Substitutions in a minibinder against a LysM domain-containing protein

The target is a LysM domain-containing protein from the Microgenomates group.

Target sequence: MPKTYQVKTGDDLWQIAEDFYGSGYNWVSIAQENNLSNPNMIYPDQKLIIPRAAVIKPEAAEMTVFGPVIESGQYVVEKGDHLWGIAVRAYSDGYQWTTIAQANEIANPDVINPGDVLTLPRK

Starting binder sequence: MYYVIQTRTGEVYLVRAFKSTKEEVLAFLGLSYEDVAIFIEVTEEEFEEAKRNPAEFFRRYGRRLRRRR

Predicted starting complex, target first:
């Protein structure tokens, strides 16, 4: 059976989730069950349904708009890659694609193939 | 621009958005605005804190949300 919790002055949804699930990340479970579109929309004396839900303990993924951050000194080209995107992932600066091209003797930046191993110069 | 995202199913993304709009970030992640519970722009310092200890970042962020009412 789901439990009900009456909100007290000073509560926040993260702490409520931590108390009930052992993880503050489960605040999204409470928000969804109670149709809360904004985590700030809890008020003293409001009754919240505390649903049964799997404990959420996510691993944060560091991303760019072109994919996961690349921290290594080498990178194996994947389908759909382009040097600009690799530079953004590696250096947070797409203009650094020229550094990659120079280090790998790439004359035509449009000619990289999946499986190519690129050296990514690091400072 | 730096973004911190938590989806409604609990996934957490720390996004370095080089010359990218929020819409482009969502499109890249395969998300719509309806999939997202938290989608905030943060400073570089806040981003590094979230990277170092995501749980502490969200705990502190929740308190700041209360202050903004």
């Amino acid at each position: 059976m789901p439990k009900t919790y009456q909100v007290k002055t000073g509560d926040d949804l993260w702490q409520i989730a931590e108390d009930f699930y052992g993880s503050g990340y489960n605040w999204v479970s409470i928000a969804q069950e109670n149709n809360l579109s904004n985590p700030n929309m809890i008020y003293p004396d409001q009754k919240l349904i505390i649903p049964r839900a799997a404990v959420i303990k996510p691993e944060a993924a560091e991303m760019t708009v072109f994919g996961p951050v690349i921290e290594s000194g080498q990178y194996v080209v994947e389908k759909g890659d382009h040097l600009w995107g690799i530079a953004v992932r590696a250096y947070s600066d797409g203009y650094q694609w020229t550094t990659i091209a120079q280090a790998n003797e790439i004359a035509n930046p449009d000619v990289i193939n999946p499986g190519d191993v690129l050296t990514l110069p690091r400072k | 621009m730096y973004y911190v995202i938590q989806t409604r199913t609990g996934e957490v993304y720390l996004v370095r958005a080089f010359k990218s709009t929020k819409e482009e970030v969502l499109a890249f992640l395969g998300l719509s605005y309806e999939d997202v519970a938290i989608f905030i722009e943060v400073t570089e310092e806040e981003f590094e804190e979230a990277k170092r200890n995501p749980a502490e970042f969200f705990r502190r962020y929740g308190r700041r949300l209360r202050r903004r009412r």

Every structure and every change in binding described here is a computed prediction, and none has been measured.

Does methionine in place of the binder's Gly62, which sits in the third helix and makes no lasting contact with the target, hurt or help binding? It is predicted to help greatly. Met62 rests against the target's Asp12, Trp14, Trp27 and Pro39, and the binder's Arg66 and Arg69 gain contacts too. The long, nonpolar side chain probably fills space that glycine leaves empty beside the tryptophans, and it may also steady the helix. This design becomes the parent, on which each trial builds until a better design replaces it.

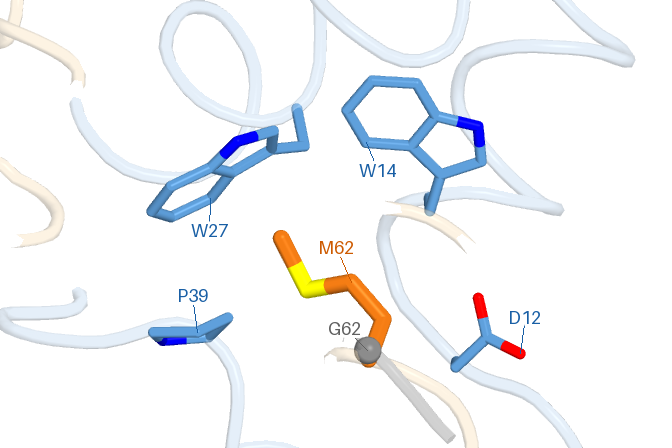
Methionine (new, orange) in place of Gly62 (old, gray), with the target's Asp12, Trp14, Trp27 and Pro39 in blue. Here and below, any dashes link polar atoms that lie close in one sampled model; the discussion ignores those that don't recur across predictions.

What is your best estimate for valine in place of that Met62, nestled against the target's Asp12, Trp14, Trp27 and Pro39: does it strengthen, weaken or preserve binding? It weakens binding, by the computed estimate, so methionine stays. Valine still meets the tryptophans and the proline but no longer reaches Asp12. Its short, branched side chain probably fills the space less well and is less suited to a helix.

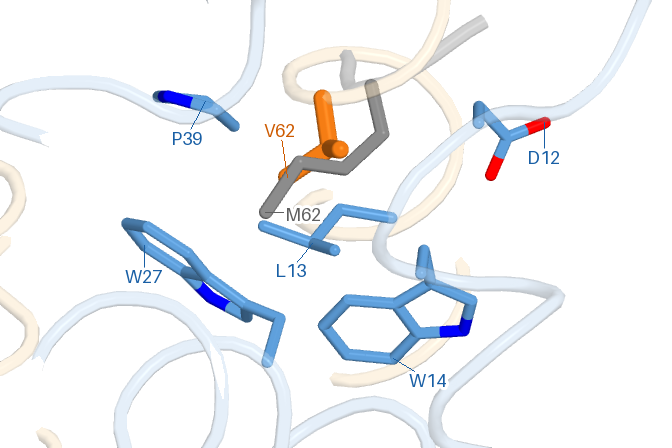
Valine in place of Met62, with the target's Asp12, Leu13, Trp14, Trp27 and Pro39.

Phe47, in the binder's second helix, only grazes the target's Glu62. Is the effect on affinity of tyrosine in its place positive, negative or null? The predicted effect is positive, and Tyr47 joins the parent. Tyrosine forms a hydrogen bond with Glu62, although the binder's Val15 loses touch with the target's Met63. The likely advantage is the added hydroxyl, which gives the carboxylate a partner that phenylalanine cannot offer.

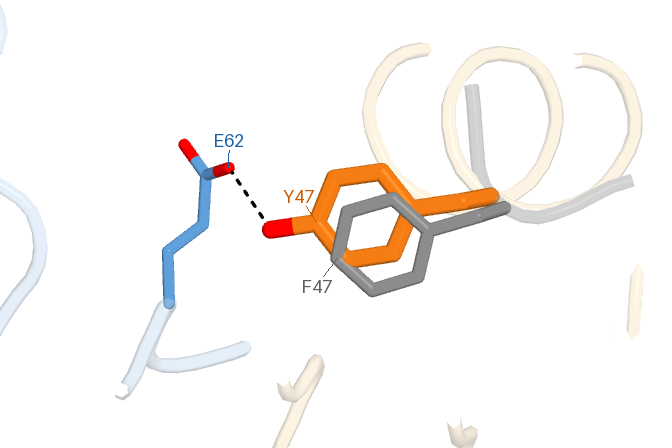
Tyrosine in place of Phe47, with the target's Glu62.

Is the interaction likely to be reinforced by aspartate in place of Asn53, a binder loop residue with no regular contact with the target? No, it is predicted to be left as is, and the parent keeps asparagine. Aspartate also stays clear of the target, so its charge presumably has little to act on.

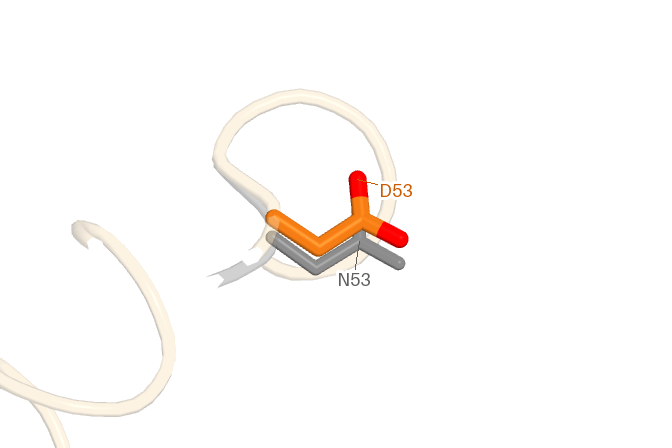
Aspartate in place of Asn53, with no target residue near enough to show.

Phe28, in the binder's first helix, lies along the target from Met63 through Gly67. Does leucine in its place impair binding? No, predicted binding is left intact, and with no gain the parent is unchanged. Of that stretch, leucine touches only Val65. The ring's wider coverage seems to add little, a reminder that a contact need not be an important one.

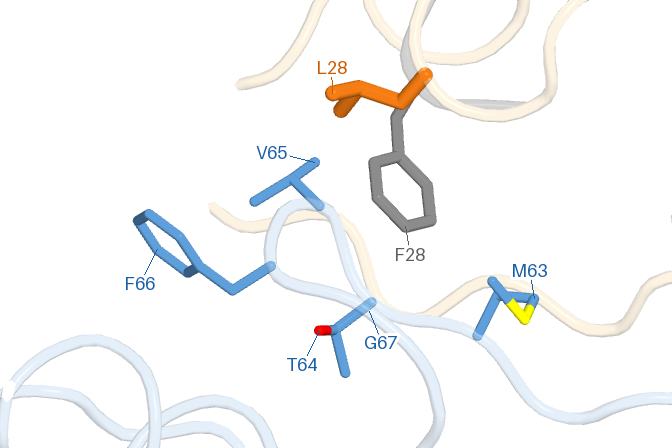
Leucine in place of Phe28, with the target's Met63, Thr64, Val65, Phe66 and Gly67.

Arg66, in the binder's third helix, leans on the target's Gly10, Asp11 and Asp12 and hydrogen-bonds to the backbone of that glycine. What happens when the binder carries lysine in its place? Binding is expected to stay level, so arginine remains. Lysine keeps only the contact with Asp12. A positive charge near this acidic loop may be enough, or the position may simply contribute little.

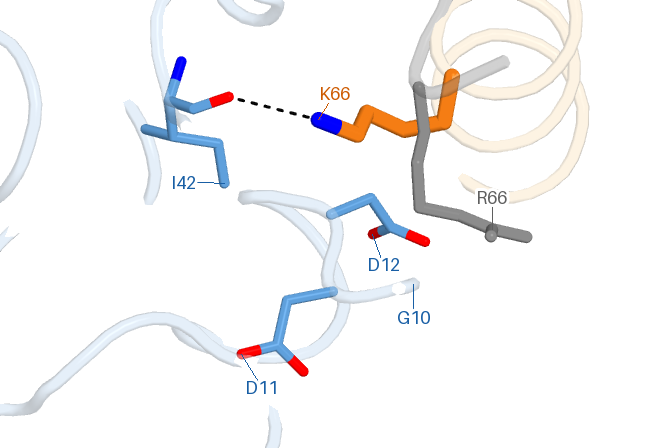
Lysine in place of Arg66, with the target's Gly10, Asp11, Asp12 and Ile42.

Leu14, in the binder's second strand, sits against the target's Ala60 and Glu62 while its backbone hydrogen-bonds to those of Ala61 and Met63. Does tyrosine in its place hurt or help? It hurts predicted binding badly and is dropped. Tyr14 keeps the same contacts, but the binder's third helix changes its hold: Pro54 leaves the target's Ala60, and Ala55 loses its packing and hydrogen bond with the target's Tyr25. New contacts form with the target's Trp14 and Asp12. The larger ring may be nudging that helix out of position.

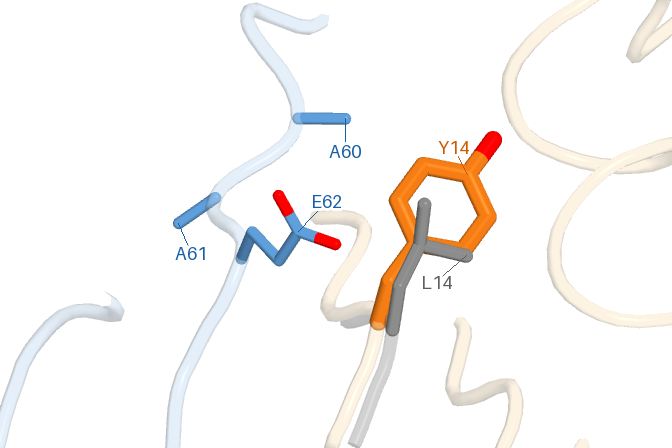
Tyrosine in place of Leu14, with the target's Ala60, Ala61 and Glu62.

Arg8, in a binder loop, only brushes the target's Val28, Gln32, Leu36 and Ser37. Would you estimate that valine in its place strengthens, weakens or preserves binding? It preserves binding, by this prediction, and the parent stands. Valine makes only faint contact with Val28, while the binder's Arg69 gains a hydrogen bond to the target's Tyr43. One loosely engaged side chain has apparently replaced another.

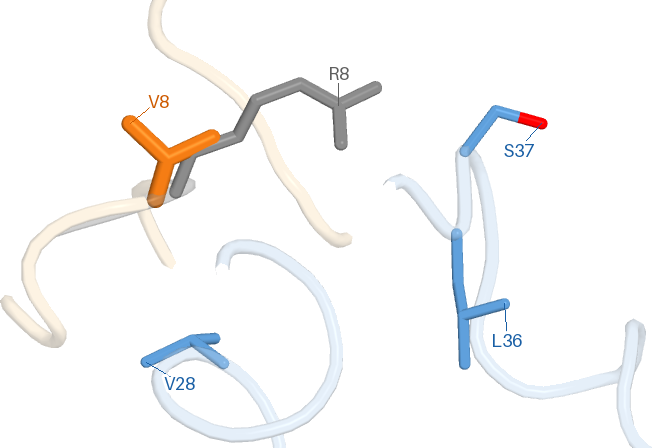
Valine in place of Arg8, with the target's Val28, Leu36 and Ser37.

This trial puts tyrosine in place of the binder's Phe18 and asparagine in place of its Arg63. The loop residue Phe18 nestles among the target's Trp84, Val88 and Ser92 through Tyr95, while Arg63, in the third helix, skims the target's Asp12. Is the effect on affinity positive, negative or null? It is null in the prediction, and neither substitution is kept. Asn63 still skims Asp12, but Tyr18 has no settled contact, and the binder's Phe28 loses the target's Met63, Phe66 and Gly67. The contacts do not explain why such losses cost so little.

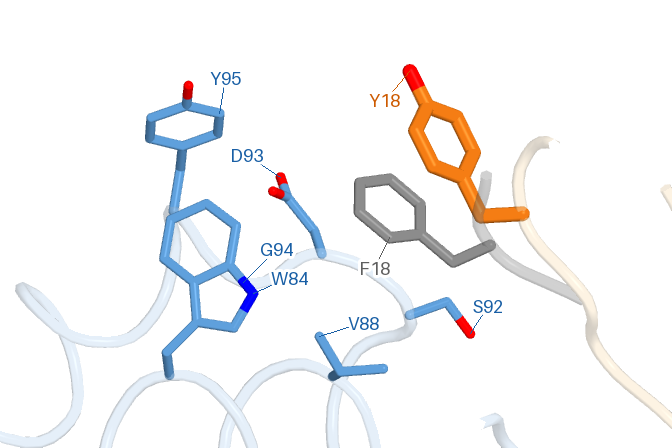
Tyrosine in place of Phe18, with the target's Trp84, Val88 and Ser92 through Tyr95.

Is the interaction likely to be reinforced by tryptophan in place of the binder's Met62, which in the parent touches the target's Trp14, Trp27 and Pro39? No, the modelled interaction is about as strong as before, and methionine stays. Tryptophan keeps those partners and adds the target's Asp12 and Leu13. Taken with glycine and valine, this suggests that the site needs a nonpolar side chain with enough reach, beyond which more bulk earns nothing.

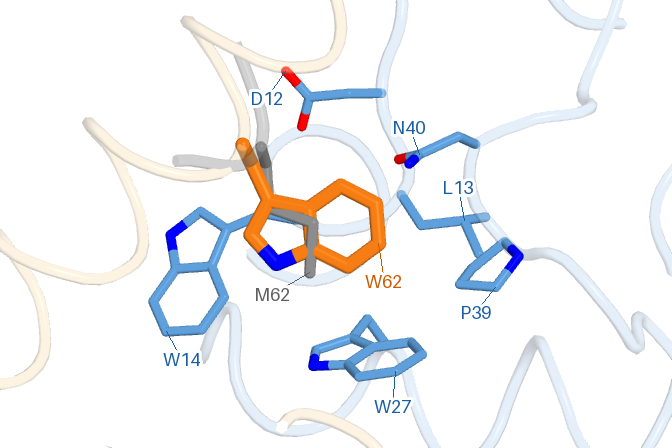
Tryptophan in place of Met62, with the target's Asp12, Leu13, Trp14, Trp27, Pro39 and Asn40.

Does glycine in place of the binder's Tyr47, which hydrogen-bonds to the target's Glu62, impair binding? Yes, predicted binding is impaired, so tyrosine is retained. Glycine makes no lasting contact, and new contacts from the binder's Val15 and Arg16 do not make up the difference. Both phenylalanine and glycine fall short of tyrosine, which points to the hydrogen bond, though glycine may also loosen the helix.

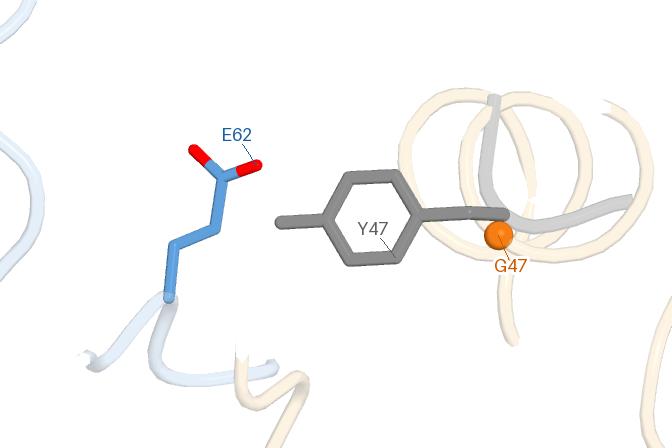
Glycine in place of Tyr47, with the target's Glu62.

Ile5, in the binder's first strand, has no regular target partner, and its Arg8 only brushes the surface around the target's Val28 and Gln32. What happens with valine in place of Ile5 and tryptophan in place of Arg8? Binding is predicted to stay level, and the parent is unchanged. Val5 remains out of contact, while Trp8 spreads over the target's Trp27, Val28, Ala31, Gln32 and Ser37. The binder's Gln6 loses its hydrogen bond to the backbone of the target's Tyr25, so gains and losses may cancel.

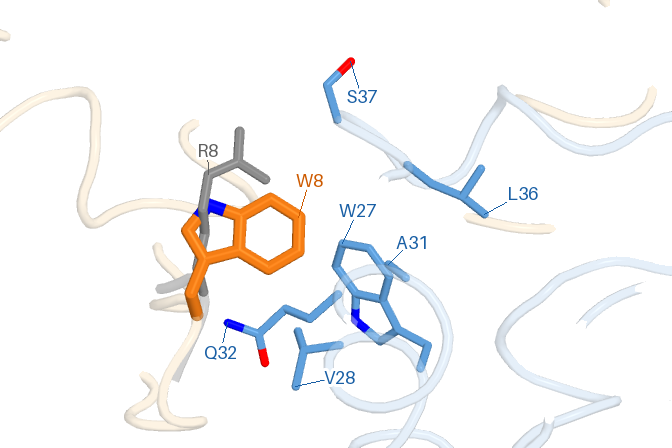
Tryptophan in place of Arg8, with the target's Trp27, Val28, Ala31, Gln32, Leu36 and Ser37.

Ala37, in the binder's third strand, touches the target's Trp27. Does lysine in its place, together with phenylalanine in place of the binder's lightly engaged Arg8, hurt or help? The pair is predicted to hurt binding and is set aside. Phe8 rests on the target's Gln32, and Lys37 on its Trp27 and Val28. A charged side chain may be unwelcome on that nonpolar patch, but this trial cannot separate the two substitutions.

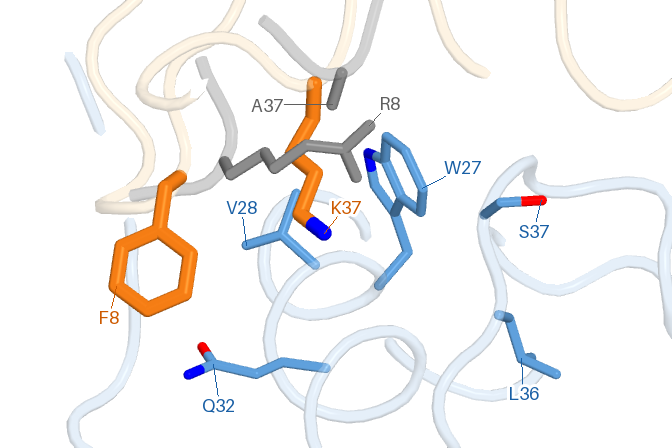
Phenylalanine in place of Arg8 and lysine in place of Ala37, with the target's Trp27, Val28, Gln32, Leu36 and Ser37.

Arg16, in the binder's second strand, forms a salt bridge with the target's Glu62, touches its Val69 and pairs backbone to backbone with its Met63. By your estimate, does lysine in its place strengthen, weaken or preserve binding? It preserves binding, as computed, and arginine stays. Lysine keeps only the backbone hydrogen bond, while the binder's Ser20 picks up the target's Val65. The salt bridge looks dispensable, at least while the position remains positively charged.

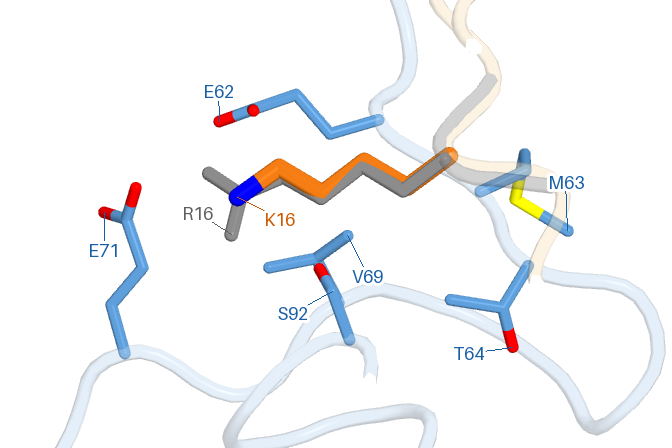
Lysine in place of Arg16, with the target's Glu62, Met63, Thr64, Val69, Glu71 and Ser92.

Gln6, in the binder's first strand, hydrogen-bonds to the target's Trp27 and to the backbone of its Tyr25. Is the interaction likely to be reinforced by phenylalanine in place of Gln6, along with tryptophan in place of the binder's loosely placed Arg8? Yes, it is predicted to be reinforced, and both enter the parent. Phe6 lies against the target's Tyr25, Trp27 and Val28, and Trp8 covers its Trp27, Val28, Ala31, Gln32 and Ser37. Burying this largely nonpolar surface probably outweighs the lost hydrogen bonds. Trp8 brings no gain when paired with Val5, which hints that Phe6 matters, but Phe6 is not tested alone.

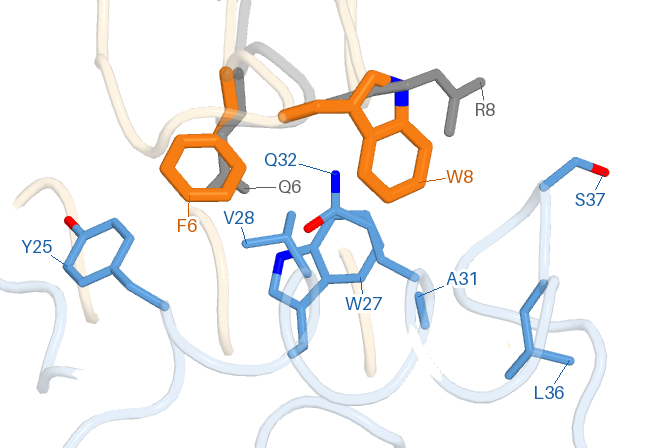
Phenylalanine in place of Gln6 and tryptophan in place of Arg8, with target residues including Tyr25, Trp27, Val28 and Gln32.

The binder's Arg16 bridges to the target's Glu62 and touches its Val69 and Ser92, while Leu29, in the binder's first helix, touches the target's Met63. Do glutamate in place of Arg16 and asparagine in place of Leu29 impair binding? Yes, modelled binding is impaired, and neither is kept. Glu16 retains only its backbone bond to Met63, which Asn29 also still touches, and the binder's Phe18 slips off the target's Trp84 and Val88. Repulsion from Glu62 could be responsible, as could a polar amide where leucine was.

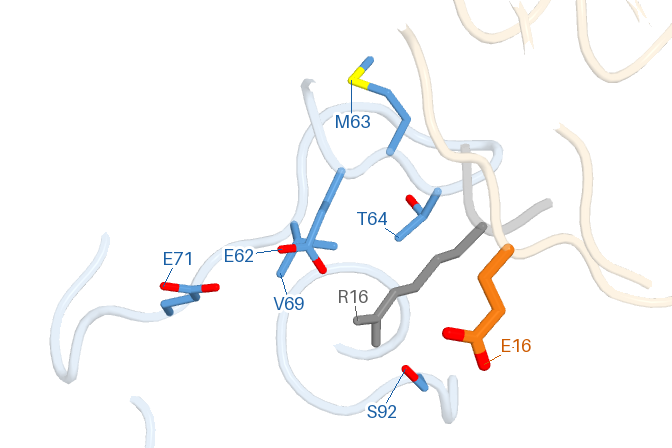
Glutamate in place of Arg16, with the target's Glu62, Met63, Thr64, Val69, Glu71 and Ser92.

The binder's Leu14 runs alongside the target's Ala60 through Met63, and its terminal Arg69 rests on the target's Asn40 and Tyr43, hydrogen-bonding to the backbones of Asn40 and Ile42. What happens with valine in place of Leu14 and glycine in place of Arg69? Binding is expected to deteriorate, so the parent stands. Val14 keeps leucine's partners, whereas Gly69 hardly reaches Asn40. Losing the terminal anchor is a plausible cause, though a poorer fit of valine cannot be excluded.

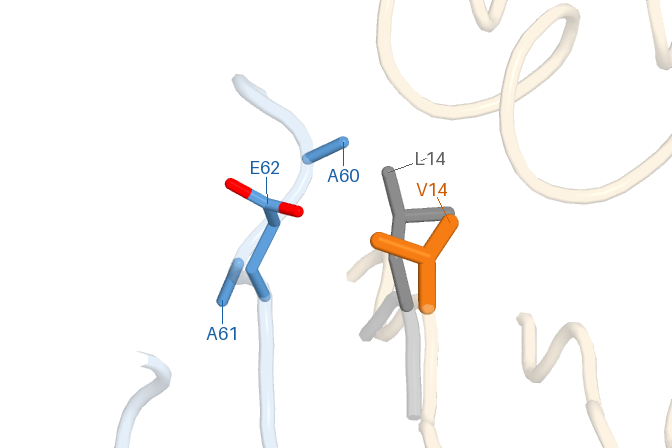
Valine in place of Leu14, with the target's Ala60, Ala61 and Glu62.

This trial puts tyrosine in place of the binder's Arg16, the salt-bridge partner of the target's Glu62, and phenylalanine in place of the binder's Arg63, which skims the target's Asp12. Is the effect on affinity positive, negative or null? The computed effect is negative, and both are discarded. Tyr16 keeps its backbone bond and touches the target's Thr64 but forms no salt bridge, and Phe63 finds no stable partner. The binder's Trp8 and Phe18 also shed contacts. Removing two positive charges near acidic target residues may be the cost, though neither substitution can be singled out.

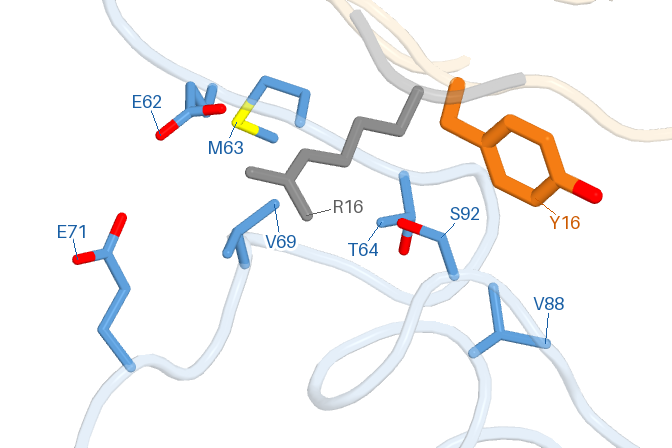
Tyrosine in place of Arg16, with target residues including Glu62, Met63, Thr64 and Glu71.

The best design overall carries Phe6, Trp8, Tyr47 and Met62. It is predicted to bind far better than the starting binder, and its interface is modelled with confidence.

Final binder sequence: MYYVIFTWTGEVYLVRAFKSTKEEVLAFLGLSYEDVAIFIEVTEEEYEEAKRNPAEFFRRYMRRLRRRR

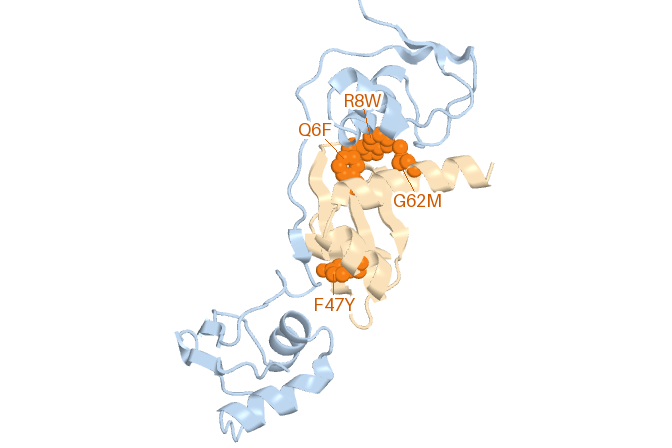
The whole final complex, with the target pale blue, the binder pale orange and the side chains that differ from the start as orange spheres.

The predictions favor a binder that covers the target's aromatic patch of Trp14, Tyr25 and Trp27. The clearest gain comes from a long nonpolar side chain at binder position 62, where methionine and tryptophan do about equally well and valine and glycine fall short. Phenylalanine at position 6 together with tryptophan at position 8 extends that cover toward the target's Val28 and Gln32.

They also favor pairing the binder's second strand with the backbone of the target's Ala61 and Met63, with leucine at binder position 14, and offering the target's Glu62 a tyrosine hydroxyl from position 47. Arginine or lysine suits position 16, and arginine position 69, although the evidence against other residues there comes from paired substitutions. Binder positions 28, 53 and 66 tolerate conservative changes, and Phe18, for all its contacts, is not shown to be essential. The predictions argue most strongly against tyrosine at position 14, plainly against small side chains at 47 and 62, and more tentatively against lysine at 37 or giving up positive charge near the target's acidic residues.